The target is a bacterial DNA-binding ferritin-like protein of the Dps family.

Target sequence: MSISTFISKVIGDKTQWRQYKARAKQLPPSYRTALEALERYLTYFGTGGDGTAMYADLVDLFEQSAANQTPIRQIVGEDPVEFIEAFVRNYPKGQWILRERERLTNALARAAEEQAKSV

Starting minibinder sequence: SLSPKEIAKKIMKKLVKLAKADSLKEIEKIAKEYFDLLGQLSKDEKDEFADAMFAELGEYLKNSMEDAGDIKNGIYLVLEVLKENW

Backbone model:
Amino acid sequence: MSISTFISKVIGDKTQWRQYKARAKQLPPSYRTALEALERYLTYFGTGGDGTAMYADLVDLFEQSAANQTPIRQIVGEDPVEFIEAFVRNYPKGQWILRERERLTNALARAAEEQAKSV
Amino acid sequence: SLSPKEIAKKIMKKLVKLAKADSLKEIEKIAKEYFDLLGQLSKDEKDEFADAMFAELGEYLKNSMEDAGDIKNGIYLVLEVLKENW
């Protein structure tokens, strides 16, 4: 990646993130509280460069739900952790946990191969 | 020379500044400092540096959620740069 491409990505990510935060702040109080709790959870979940698209889609959902007066329990269900983890699965690119899952899988495959060669 | 942990600490400070940066000139200056620091890492240090960057993120988040999205995006972008240049 060139320095110019890096700078362009930084500017784009900052713009999208600032737009997301501004939209989140404009939500009615109960919807804003719910979205901010989900955002806090997502901060630790390890999403990467496609994460700005994920946050944009999440705030789209909450804006639409607020306009339709959809109860928060209808949005997230009874298990908000199950909801948000299912939501994140639609954004696999940049997830560090997927990188660690691949590393684990490959490490165990290599260990099994080395064991077979030692016969 | 600087260890991967020391480089990660310096990168983390640059990420905090980058999250607050409002001008193209400031972003360009910080980006040049990023690439200079990343250029000090050997290929053998890649995984240790990546682990150190996530440790720095974890320490930051213990004390502040301010700019967390920008910082997290910055960490993944740094790791993407390393993946392509190694």

Every structure and every effect on binding described here came from computation rather than experiment.

## Candidate 1

Changing L to Q at binder position 18 reduced predicted binding. In helix 1, the leucine had rested against target V10 and made a backbone hydrogen bond to target K14. With glutamine, the complex could not be modelled reliably, so the idea that a polar amide suits this hydrophobic spot poorly is only an inference.

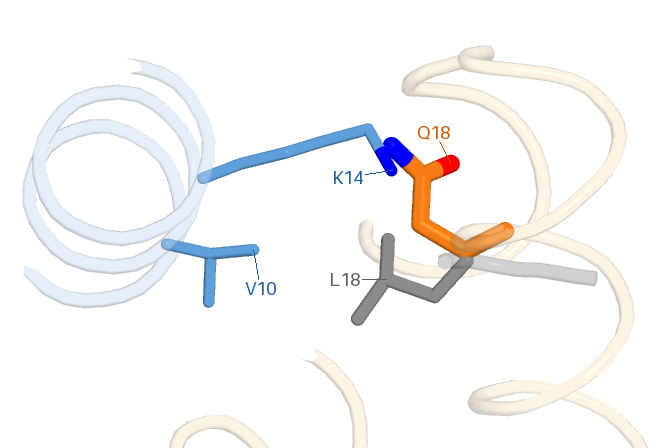
L to Q at position 18, with the old side chain gray, the new one orange, and target V10 and K14 blue. Here and below, any dashes link polar atoms that lie close in one sampled model; the text follows the consensus of the predictions, so the two can differ.

## Candidate 2

M to G at loop position 65 left predicted binding about the same. The methionine had lain against target R40 and T43, and glycine kept neither contact, suggesting that they contributed little. The starting design remained the template.

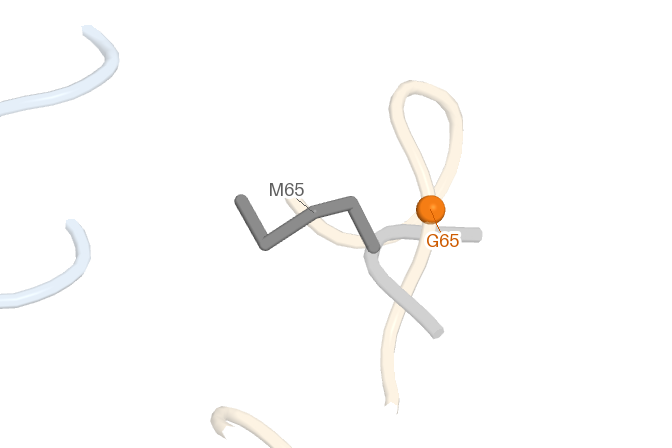
M to G at position 65, with the old binder overlaid on the new pose and no target residue near enough to draw.

## Candidate 3

K to F at position 83, in helix 4, was predicted to stabilize the complex, and this became the template. The lysine had no lasting target contact, and the phenylalanine only grazed target R99. The benefit may have been indirect: binder L18, I27 and F54 gained packing against target F6, V10 and R99, respectively, although binder D47 and L61 lost contacts.

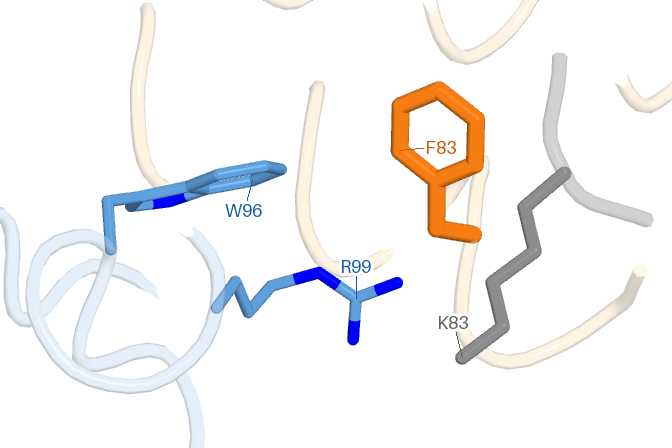
K to F at position 83, with target W96 and R99.

## Candidate 4

Three helix 4 edits, N to A at position 73, Y to E at position 76 and E to T at position 84, were together disfavored by the calculation. The tyrosine had packed against target G46, G48 and W96 and hydrogen-bonded to the T43 backbone. Glutamate lost most of this and put negative charge near target D13, a plausible penalty. However, position 73 also left target W17 for D13 and K14, and position 84 lost a salt bridge to target K93, so no single edit can be blamed.

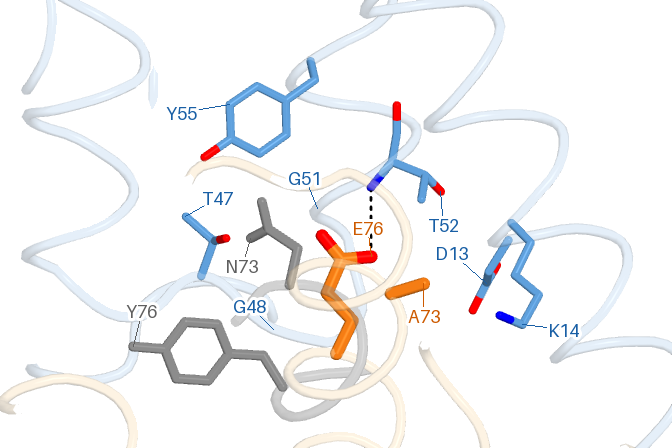
Y to E at position 76 and N to A at position 73, with target residues including D13, K14, G48 and G51.

## Candidate 5

W to Q at position 86, the binder's last residue, was computed to be unfavorable. Neither side chain held a target contact, so any cause was probably indirect. Binder I27 and F54 lost packing, and binder D51 came near the similarly charged target E100.

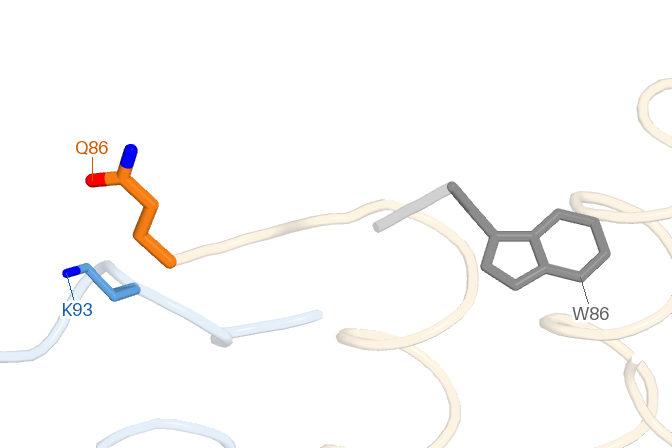
W to Q at position 86, with target K93 and the old binder overlaid on the new pose.

## Candidate 6

With Y to I at position 34, in helix 2, predicted binding was essentially unchanged, and the template was kept. The tyrosine had leaned on target F6, which the smaller isoleucine scarcely reached. The binder shifted, and contacts gained by its F35, D47 and L61 may have offset those lost by I27 and F54.

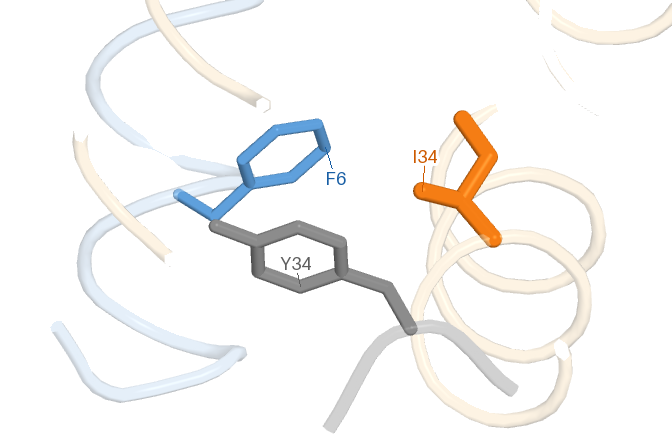
Y to I at position 34, beside target F6.

## Candidate 7

Combining D to F at position 70, G to L at position 74 and W to Q at position 86 improved predicted binding, and all three entered the template. In helix 4, the aspartate had touched only target W17, whereas phenylalanine spread across D13, K14 and W17. The leucine brushed target V10, which glycine had not contacted, and position 86 still had no steady partner.

The binder also repositioned, linking its A21 backbone to target R18 and its D47 to target R103, while its L18 and I27 lost packing. Added nonpolar surface on helix 4 is a reasonable explanation, but neither edit there was tested alone.

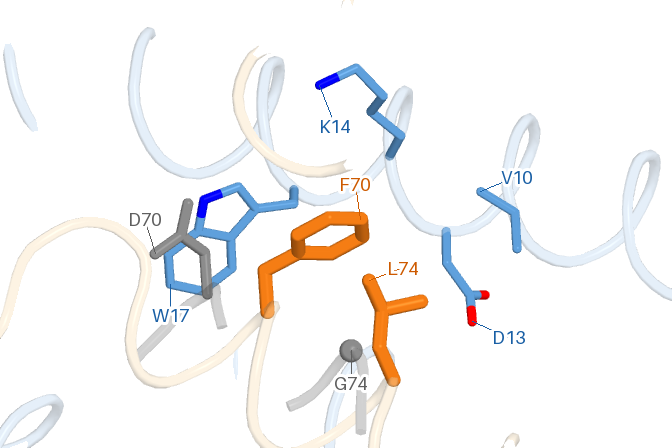
D to F at position 70 and G to L at position 74, with target V10, D13, K14 and W17.

## Candidate 8

Y to I at position 34, made on the updated template, was favored by the calculation and carried forward. Isoleucine again only skimmed target F6, but binder L18, V78 and E80 gained packing on target V10, F6 and M1, respectively. The smaller side chain may have let these residues settle closer. An edit that was neutral in one background can thus matter in another.

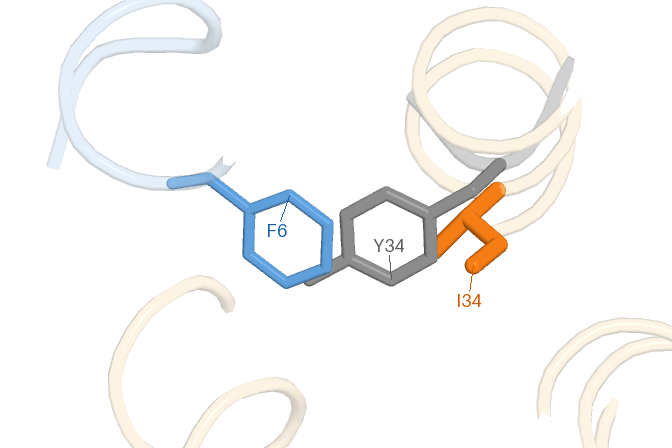
Y to I at position 34, with target F6.

## Candidate 9

F to Y at position 35, F to R at position 70 and E to L at position 80 together sharply reduced predicted binding. In helix 2, the tyrosine kept the packing on target S2, I3 and F6 and added hydrogen bonds to the target backbone. The arginine formed a salt bridge with target D13 but sat near the positive K14, while the leucine kept target M1 and added Q95.

Elsewhere, hydrogen bonds to target R18 and W17 disappeared. Charge repulsion and the cost of burying polar groups may have outweighed the new bonds, though the edits cannot be separated.

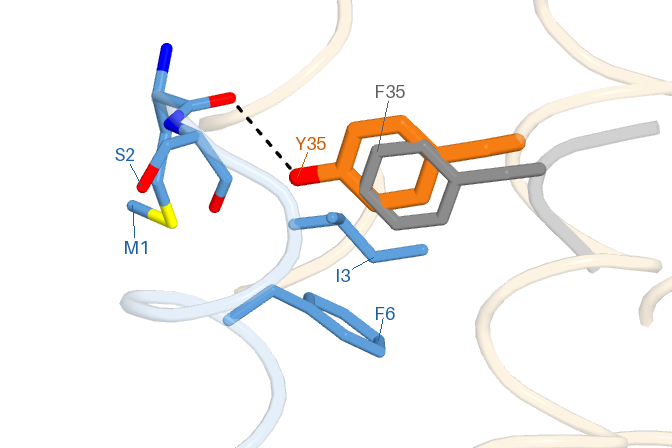
F to Y at position 35, with target M1, S2, I3 and F6.

## Candidate 10

V to Y at position 78, in helix 4, was predicted to destabilize the complex. Both residues packed against target F6, but the bulkier ring may have crowded the site. Binder A31 lost target I3 and binder E80 lost target M1, while new contacts formed farther along the target helix at V10, I11 and K14.

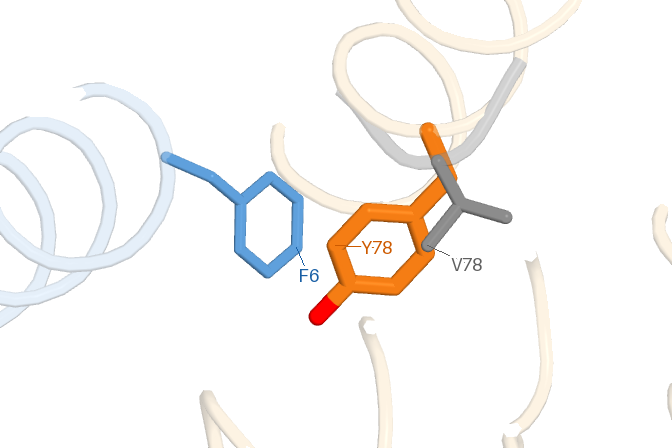
V to Y at position 78, beside target F6.

## Candidate 11

N to S at position 73 made no appreciable difference to predicted binding and was not kept. Serine stayed against target G51 but lacked the asparagine's hydrogen bond to that backbone, which suggests the bond was dispensable.

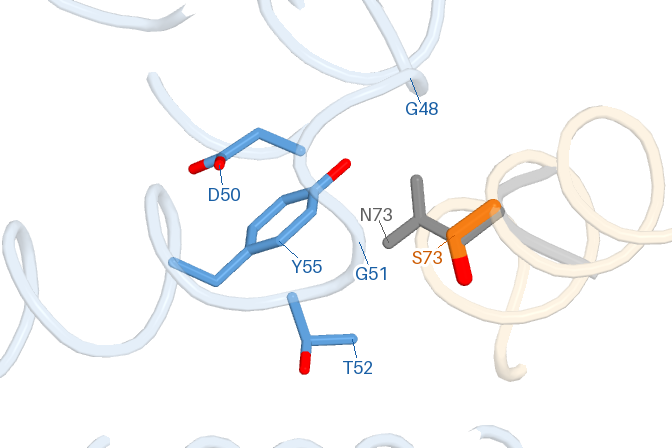
N to S at position 73, with target G48, D50, G51, T52 and Y55.

## Candidate 12

After E to K at position 28, in helix 2, predicted binding held steady, and the template stayed as it was. Both side chains lay against target I7, probably through their aliphatic stems, which would explain why the charge reversal was tolerated.

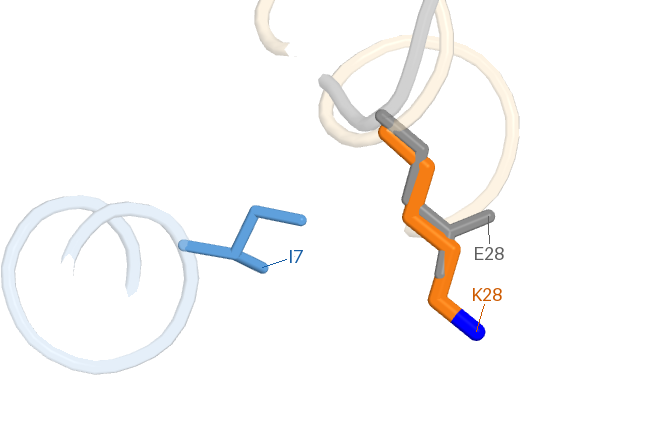
E to K at position 28, beside target I7.

## Candidate 13

N to H at position 85, at the end of helix 4, was computed to be neutral and was not adopted. Histidine hydrogen-bonded to target R99, where asparagine had no persistent contact. Such a bond may add little when it competes with water.

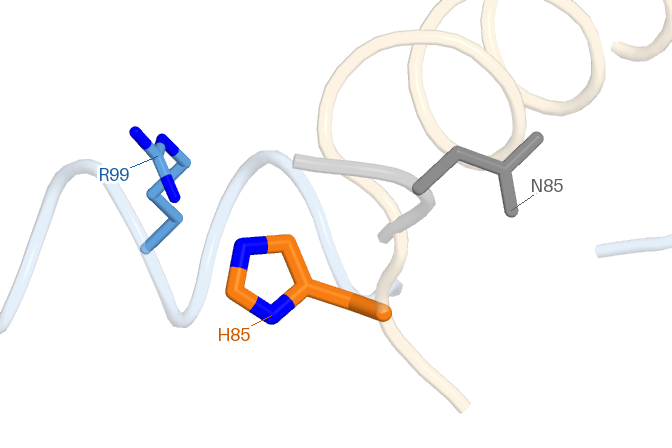
N to H at position 85, with target R99 and the old binder overlaid on the new pose.

## Candidate 14

F to I at position 54, A to Y at position 68 and E to D at position 84 were jointly computed to be unfavorable. In helix 4, marginal contacts became tyrosine packing on target T43 and an aspartate salt bridge to target R99. In helix 3, however, position 54 lost target W96, and binder L61 lost target T43. Losing the aromatic pairing with W96 is a plausible cause, though it was not isolated.

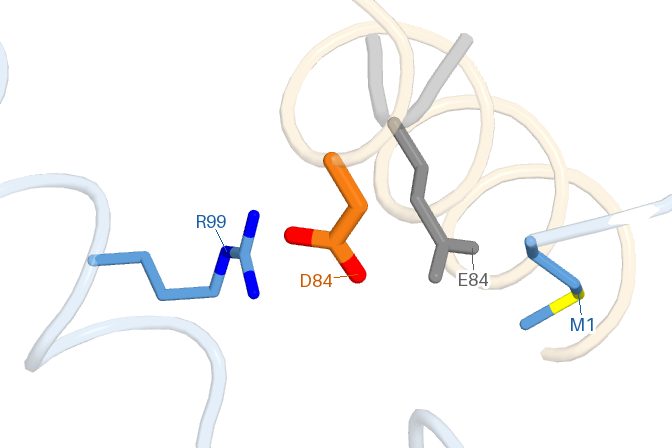
E to D at position 84, with target M1 and R99.

## Candidate 15

With L to A at position 61, D to L at position 67 and L to F at position 74, predicted binding was reduced. Alanine retained only a trace of the leucine's packing on target T43 and Y44, and loop position 67 lost its hydrogen bond to target W17. The phenylalanine reached target K14 as well as V10, but the added contact apparently did not compensate.

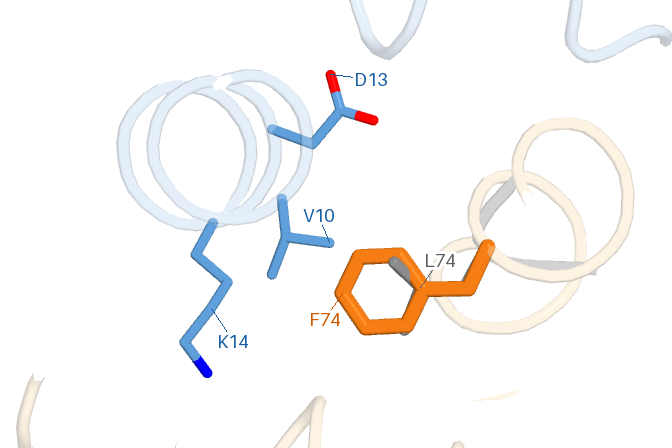
L to F at position 74, with target V10, D13 and K14.

## Candidate 16

D to E at position 47, E to D at position 80 and Q to N at position 86 left predicted binding effectively unchanged and were not retained. Position 47 kept its salt bridge to target R103, though now near the negative target E100. The shorter position 80 loosened its contact with target M1, and position 86 remained unengaged. Preserving each side chain's chemistry probably limited the effect.

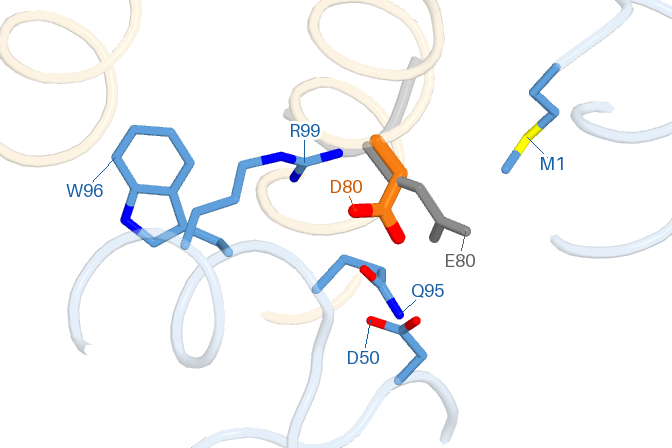
E to D at position 80, with target M1, D50, Q95, W96 and R99.

## The final design and what the predictions favor

Candidate 8 was the best overall, with predicted binding greatly improved over the start. It carried Y to I at position 34, D to F at position 70, G to L at position 74, K to F at position 83 and W to Q at position 86.

Final sequence: SLSPKEIAKKIMKKLVKLAKADSLKEIEKIAKEIFDLLGQLSKDEKDEFADAMFAELGEYLKNSMEDAGFIKNLIYLVLEVLFENQ

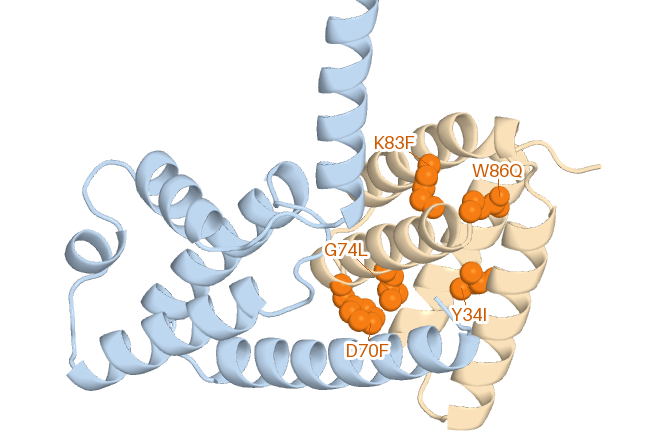
The final complex, with the target pale blue, the binder pale orange and side chains that differ from the start as orange spheres.

The predictions favor nonpolar cover for the target's I3, F6, I7 and V10 face, supplied by binder L18, A31, F35, L74, L77, V78 and V81. Size mattered there: valine was preferred to tyrosine at position 78, as was isoleucine at position 34 in the later template. The best model also placed aromatic binder residues against the target's tryptophans, with F54, Y76 and F83 on W96 and F70 on W17, while binder L61 covered target T43 and Y44. Support for positions 54, 61, 70, 74 and 76 came only from combined edits.

Polar links completed the modelled interface, joining the binder backbone at positions 18, 19 and 21 to target K14, and binder D22, D47 and D67 to target R18, R103 and W17, respectively. Binder positions 28, 65, 73 and 85 tolerated the single edits tried. The calculations argue against glutamine at position 18 and, more tentatively, against trading the rings at positions 70 and 76 for charges near target D13 and K14. An extra hydrogen bond or salt bridge was no guarantee of better predicted binding.